Biochemist: The target is a tetratricopeptide repeat protein from Clostridium, possibly just one domain of it. Its helical surface mixes charged, polar and greasy side chains, so how does a binder cover the greasy ones without leaving a buried charge unpaired?

The target sequence is: MFEIIERDLEDILKEKIKSCNFAIENIDSLESIKHMDKVYLSRAQFRLTLIKEFNYDDTYEEVLKDVEEALKINPNNLNGQKLKVEVEELLKNS

The starting nanobody, numbered sequentially along its chain like the target, is: QVQLVESGGGLVQVGGSLRLSCVVSGSIDGSNDLGWYRQAPGKRREMVADISQFGFPIYAGSVKGRFTISRDNAKKTSYLQMNNVKPEDTGVYYCRLDNGKAYWGQGTQVTVSS

Here is the predicted structure of the unmutated complex.
């Protein structure tokens, strides 16, 4: 099972990103946008994993933009604050 | 070492409900997503639901509105609440943890009978 899982993980991350894209593209104007911070943070982490584990061409700047969108929605999101620091360090060392 | 243990599977009647649990043991550095997959005889394993470390749930279209995934990070546990079950929900349900690598449980059988 584990011996073939790395390719499956790549495909799963792509599908998860598509789900995030769908949620972002279809925000209902009557819905609270506070819940969208979780969607942006999830997309940021999926993208970061693709870059780090699968050498994707996405940039850490694109990941940071998703984190910043999440913090614009909810500045008190501790996970977002922590992820921002992590991605900023990766940018500095790239 | 990381282990995932599913429980709560069994026999359930069409239209009924069942709750699956997945307990994660061992040390995991960093972020993790928790998911549920299922495999029916003669079919490939398919995603049922996933919940990110940040609490964003994703569902397969066939279960949306009927199943709910949740997580309790203090207990290192994922839950799949299965409501209004259908015969096509029959299969082995696997817990999955994603943390840069993927980990799988051994599976729990769910059988929907009429």

Structural biologist: All structures and binding effects here are computed, and none is measured. Initially, the binder's D33, D50 and D98 form salt bridges with target K16. In CDR2, S52 and Q53 hydrogen-bond to target S42 and Q45, while F54, F56 and I58 lie against the helices. Framework Y37 covers target I12, and A102, Y103 and W104 meet the target's N-terminus.

Biochemist: Give me a call on the first step, S31N+L34I+A102G: keep, cut, or indifferent?

Structural biologist: Cut; predicted binding worsens. In CDR1, S31 only grazes target Q45 and L34 has no steady contact, while A102 in CDR3 rests on target I5. The variant has no reliable pose, so I can't assign the loss to any one substitution.

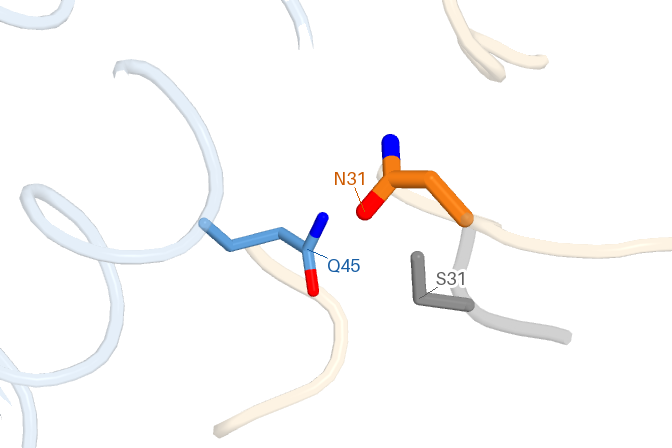
S31N is overlaid on the earlier pose near target Q45, with the old side chain gray, the new one orange and target residues blue. The close-ups each come from a single predicted structure, whose polar contacts are dashed; the text follows the consensus of the predictions, so the two can differ.

Biochemist: Does S52T make the binder less effective?

Structural biologist: No, more effective in the prediction, and it becomes the working design. Threonine keeps serine's hydrogen bond to target S42 and also packs against target S42 and F46, while binder F54 gains target K38. The extra methyl probably fills space without sacrificing the hydroxyl.

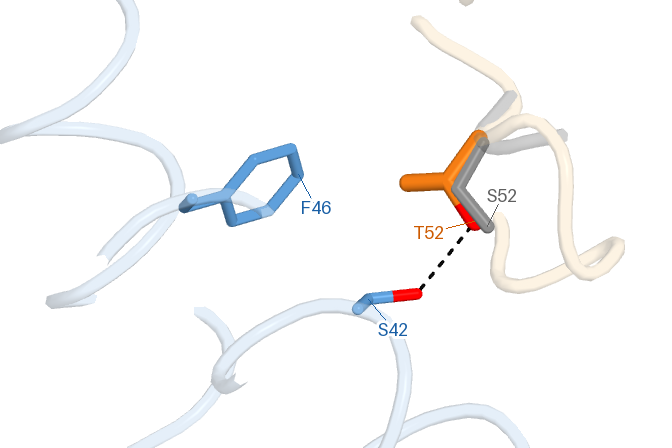
S52T is shown with target S42 and F46.

Biochemist: Where does G55A stand relative to the working design?

Structural biologist: Far behind, as computed. G55 sits between the aromatic residues of CDR2 and just brushes target K38. With alanine, no dependable pose emerges. The turn may need backbone angles that glycine adopts most easily, or lack room for a methyl.

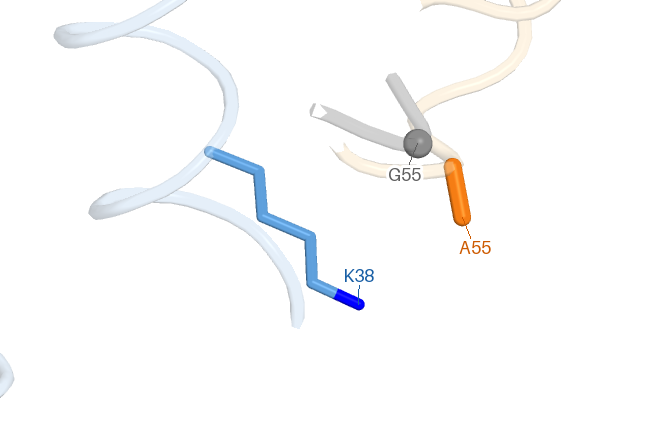
G55A is shown with target K38.

Biochemist: Is N32Y+F56Y+N99D worth pursuing?

Structural biologist: No, it's expected to bind far worse, and its placement is uncertain. N32 in CDR1 and N99 in CDR3 have no steady contacts, but F56 lies against target C20, K38, V39 and S42. A hydroxyl could be awkward to bury there, though this step doesn't isolate it.

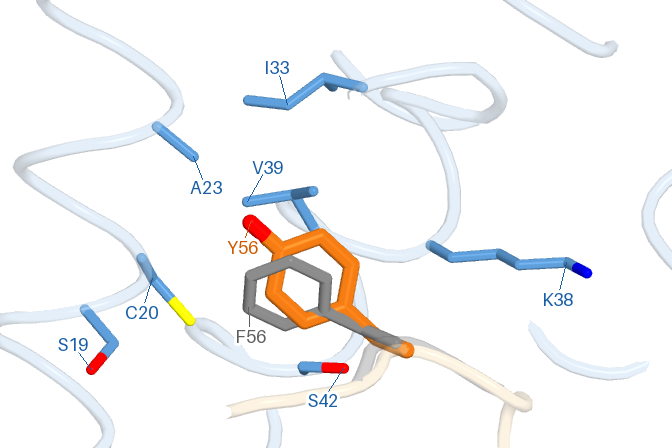
F56Y is overlaid on the earlier pose among target residues including C20, K38, V39 and S42.

Biochemist: Does D50Y+F56V+I58L make a better binder?

Structural biologist: No, a far worse one by prediction, with no trustworthy pose. These CDR2 substitutions remove D50's charge beside target K16, shrink the F56 ring to a short branch, and reshape I58 where it meets target K16 and S19. Any of them could contribute.

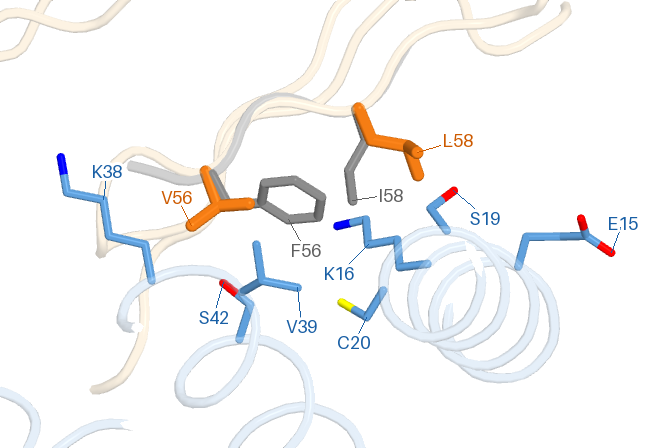
F56V and I58L are overlaid on the earlier pose near target K16, S19, C20 and V39.

Biochemist: And D33G+D50Y+I58R: keep, cut, or indifferent?

Structural biologist: Cut; computed binding falls sharply, and the complex can't be placed with confidence. D33 and D50 both pair with target K16, and I58 packs against it. Removing those acids while adding arginine plausibly makes the pocket hostile to a lysine.

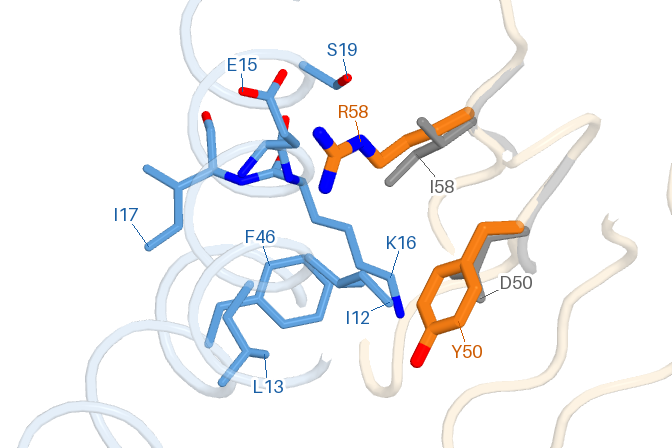
I58R and D50Y are overlaid on the earlier pose near target E15, K16, S19 and F46.

Biochemist: Does Q53Y render the binder less effective?

Structural biologist: No, it's predicted to be about equally effective, and Q53 stays. In the working design, this CDR2 glutamine only skims target Q45 and N79, and tyrosine skims just N79. Binder S31 gains a hydrogen bond to target Q45 and D33 packs on target F46, without net benefit. Position 53 seems peripheral.

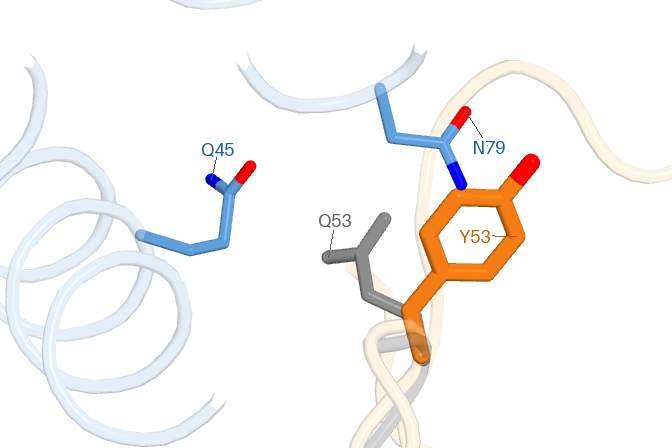
Q53Y is shown with target Q45 and N79.

Biochemist: Where does N32Y+L34I+A102G stand?

Structural biologist: Ahead in the prediction, so all three join the working design. None of these positions holds a steady target contact just before or after the change, although binder F56 gains target S19. An indirect effect on loop shape is possible. L34I and A102G also appear in the first step, without T52 and alongside S31N, so their value may depend on context.

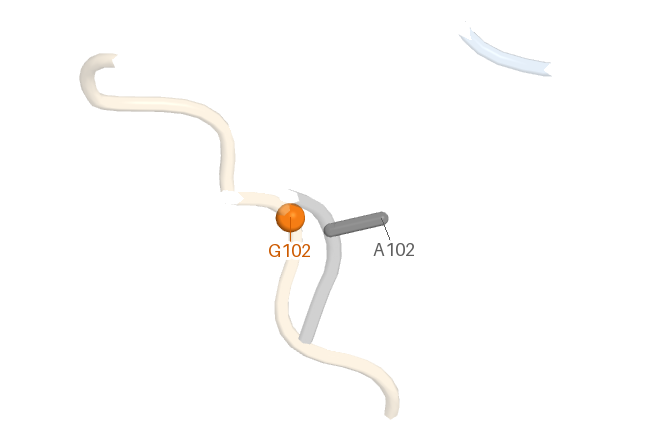
A102G is shown, with no target residue close enough to draw.

Biochemist: Is G100K worth pursuing?

Structural biologist: Yes, modelled binding improves, and it carries forward. This CDR3 glycine has no steady contact, whereas lysine lightly touches target L9 and E53. Binder F56 loses target S19. Attraction to the glutamate could help, but no salt bridge appears, so the explanation is tentative.

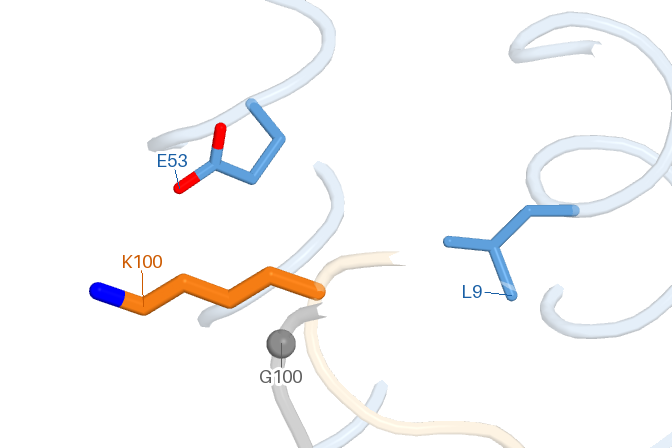
G100K is shown with target L9 and E53.

Biochemist: Does D98R make this a better binder?

Structural biologist: No, it's predicted to be far worse. D98 in CDR3 packs against target L9 and forms a salt bridge with target K16. Arginine gives no convincing pose, probably because it puts a bulky positive group where the lysine had a negative partner.

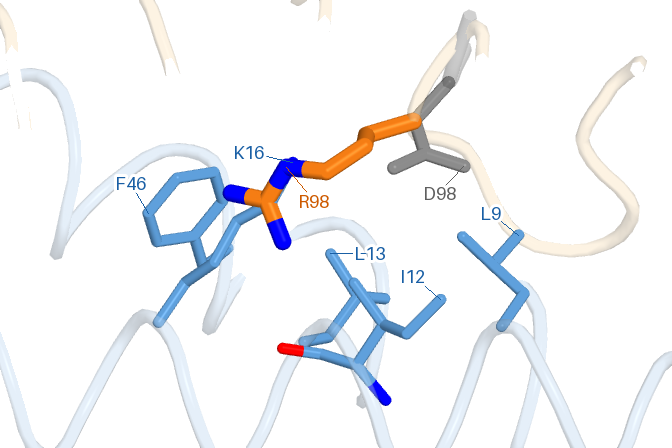
D98R is overlaid on the earlier pose near target L9, I12, K16 and F46.

Biochemist: What's your call on D50Q+T52S+F54W?

Structural biologist: Cut; expected binding drops steeply, and the pose is unresolved. The variant neutralizes a partner of target K16, removes the threonine methyl near target F46, and enlarges the ring lying on target K38, L41, S42, Q45 and N79. Their separate costs are unknown.

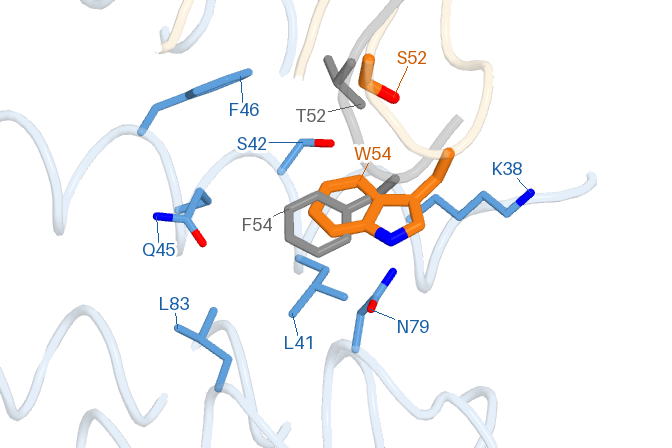
F54W and T52S are shown with target residues including L41, S42, Q45 and F46.

Biochemist: Does G102D make the binder less effective?

Structural biologist: Yes, much less, according to the prediction. Glycine here barely reaches target F2. Aspartate presses against target I4 and L9, and binder D98 loses its packing on that leucine. A carboxylate among greasy side chains likely gives up water without compensation, so added contact needn't help.

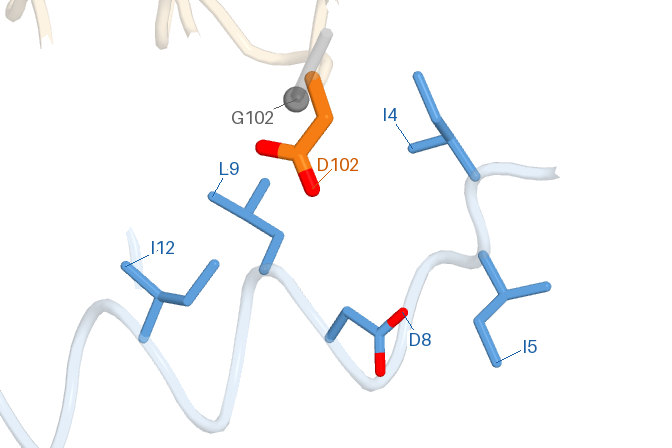
G102D is shown with target I4, I5, D8, L9 and I12.

Biochemist: Where does F54I stand against the working design?

Structural biologist: Far behind in computed binding, with no credible pose. Phenylalanine spreads across target K38, L41, S42, Q45 and N79. Isoleucine is also hydrophobic, but it's shorter and branched, so I infer that the ring's reach and flat shape matter.

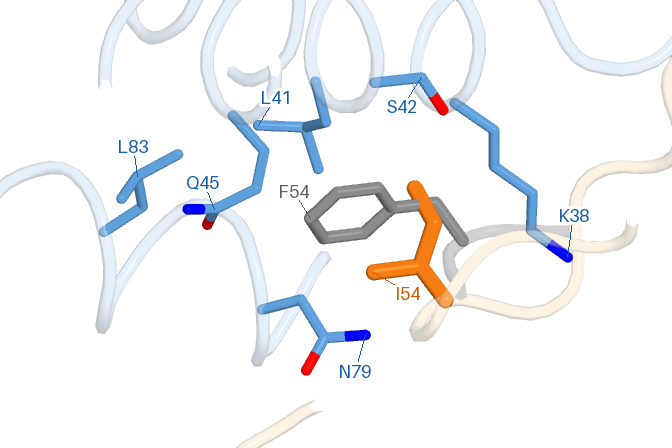
F54I is shown with target K38, L41, S42, Q45, N79 and L83.

Biochemist: Is P57L worth pursuing?

Structural biologist: Yes, it's predicted to bind better and enters the working design. Neither residue at this CDR2 position makes steady target contact, but neighboring F56 gains packing on target S19, A23 and S42. Releasing proline's backbone constraint may let that ring settle more fully.

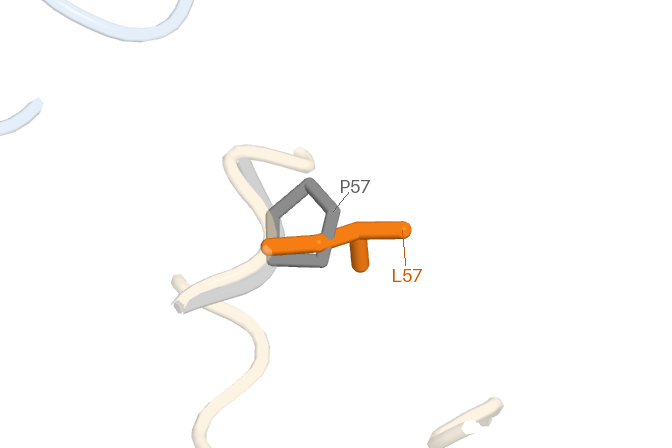
P57L is shown, with no target residue near enough to draw.

Biochemist: Does G30S+N99D+K101R make a better binder?

Structural biologist: No, a worse one in the model. Position 30 in CDR1 stays out of steady contact, position 99 still grazes target L9, and R101 loses lysine's light touch on it. Binder K100 gains a salt bridge to target E53, but D33 and T52 lose target F46, and D98 loses L9. The lost packing may outweigh the new charge pair.

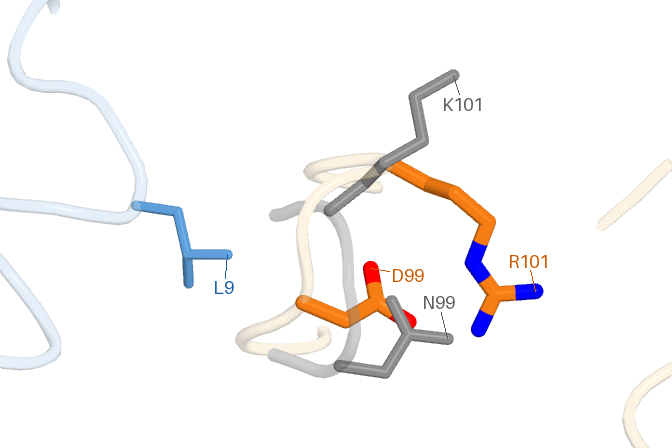
N99D and K101R are shown with target L9.

Biochemist: Keep, cut, or indifferent on L57P+N99S+K100G?

Structural biologist: Cut; predicted binding is far worse. Position 57 remains without steady contact, but binder F56 loses target S19. S99 gives up asparagine's slight contact with target L9, and G100 brushes L9 without reaching target E53. Undoing two earlier gains plausibly explains the drop, though N99S may contribute.

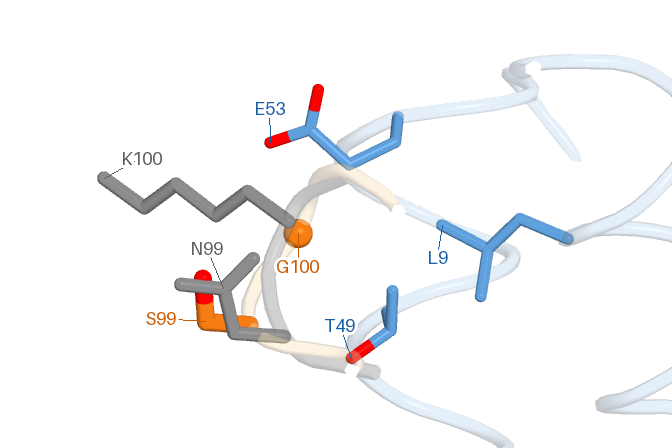
K100G and N99S are shown with target L9, T49 and E53.

Biochemist: Does D50Y alone render the binder less effective?

Structural biologist: Yes, far less, as modelled. Tyrosine trades the salt bridge to target K16 for a hydrogen bond and packs on target K16 and F46. The pose shifts, and binder I58 gains F46, but D33 loses both K16 and F46, while R96 loses target I12. A bulky neutral residue apparently disrupts the acidic cluster, which fits the earlier variants carrying D50Y.

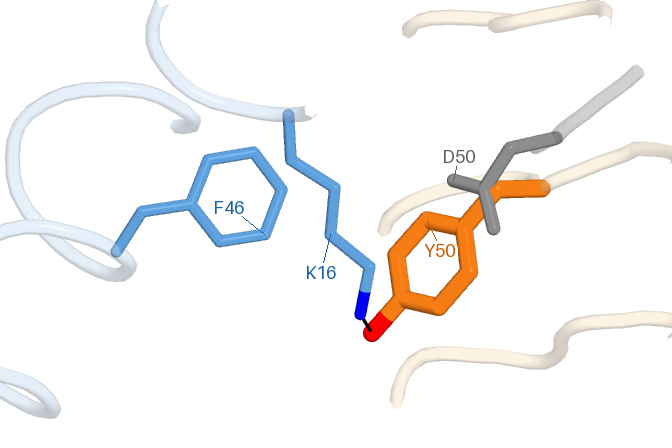
D50Y is shown with target K16 and F46.

Biochemist: Where does D33N+F56L+N99I stand?

Structural biologist: Far behind the working design by prediction. N33 lacks the salt bridge to target K16 and only skims F46. L56 keeps target V39 and S42 but loses S19, C20, A23 and K38, and I99 no longer brushes target L9.

The binder shifts, with Y37 hydrogen-bonding to target K16, R44 pairing with target D11 and M47 meeting target I12. Meanwhile, I58, R96 and D98 lose their packing on target S19, I12 and L9, respectively. The missing charge and smaller side chain at 56 are both plausible causes.

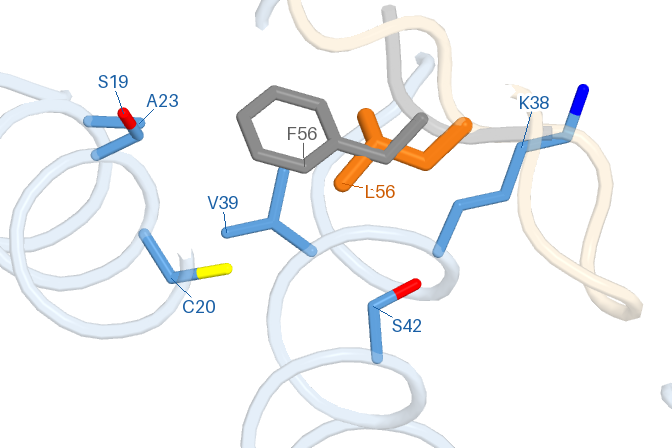
F56L is shown with target S19, C20, A23, K38, V39 and S42.

Biochemist: Which design comes out best overall?

Structural biologist: The one carrying N32Y+L34I+S52T+P57L+G100K+A102G. It's predicted to bind far better than the start, and its modelled interface is confident.

Its sequence is: QVQLVESGGGLVQVGGSLRLSCVVSGSIDGSYDIGWYRQAPGKRREMVADITQFGFLIYAGSVKGRFTISRDNAKKTSYLQMNNVKPEDTGVYYCRLDNKKGYWGQGTQVTVSS

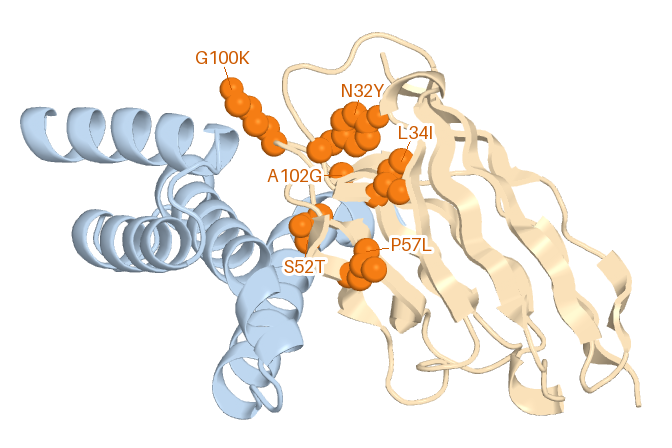
The final complex shows the target in pale blue and the binder in pale orange, with side chains that differ from the start as orange spheres.

Biochemist: So what does this target want from a binder?

Structural biologist: The predictions favor aspartates at binder positions 33, 50 and 98 around target K16, with single substitutions supporting 50 and 98. They favor threonine at 52, offering a hydroxyl to target S42 and packing to F46. Phenylalanine suits 54, against target L41, S42, Q45 and N79, and apparently 56, against the patch around target C20 and V39, though 56 only changes in combination. I58 covers target K16 and S19, while Y37 and R96 cover target I12.

Around that core, the predictions prefer glycine at 55, leucine over proline at 57, and lysine over glycine at 100. They argue against neutralizing or reversing the charges around target K16, replacing the CDR2 rings with smaller aliphatic side chains, or putting an acid at 102 against the target's greasy N-terminal stretch.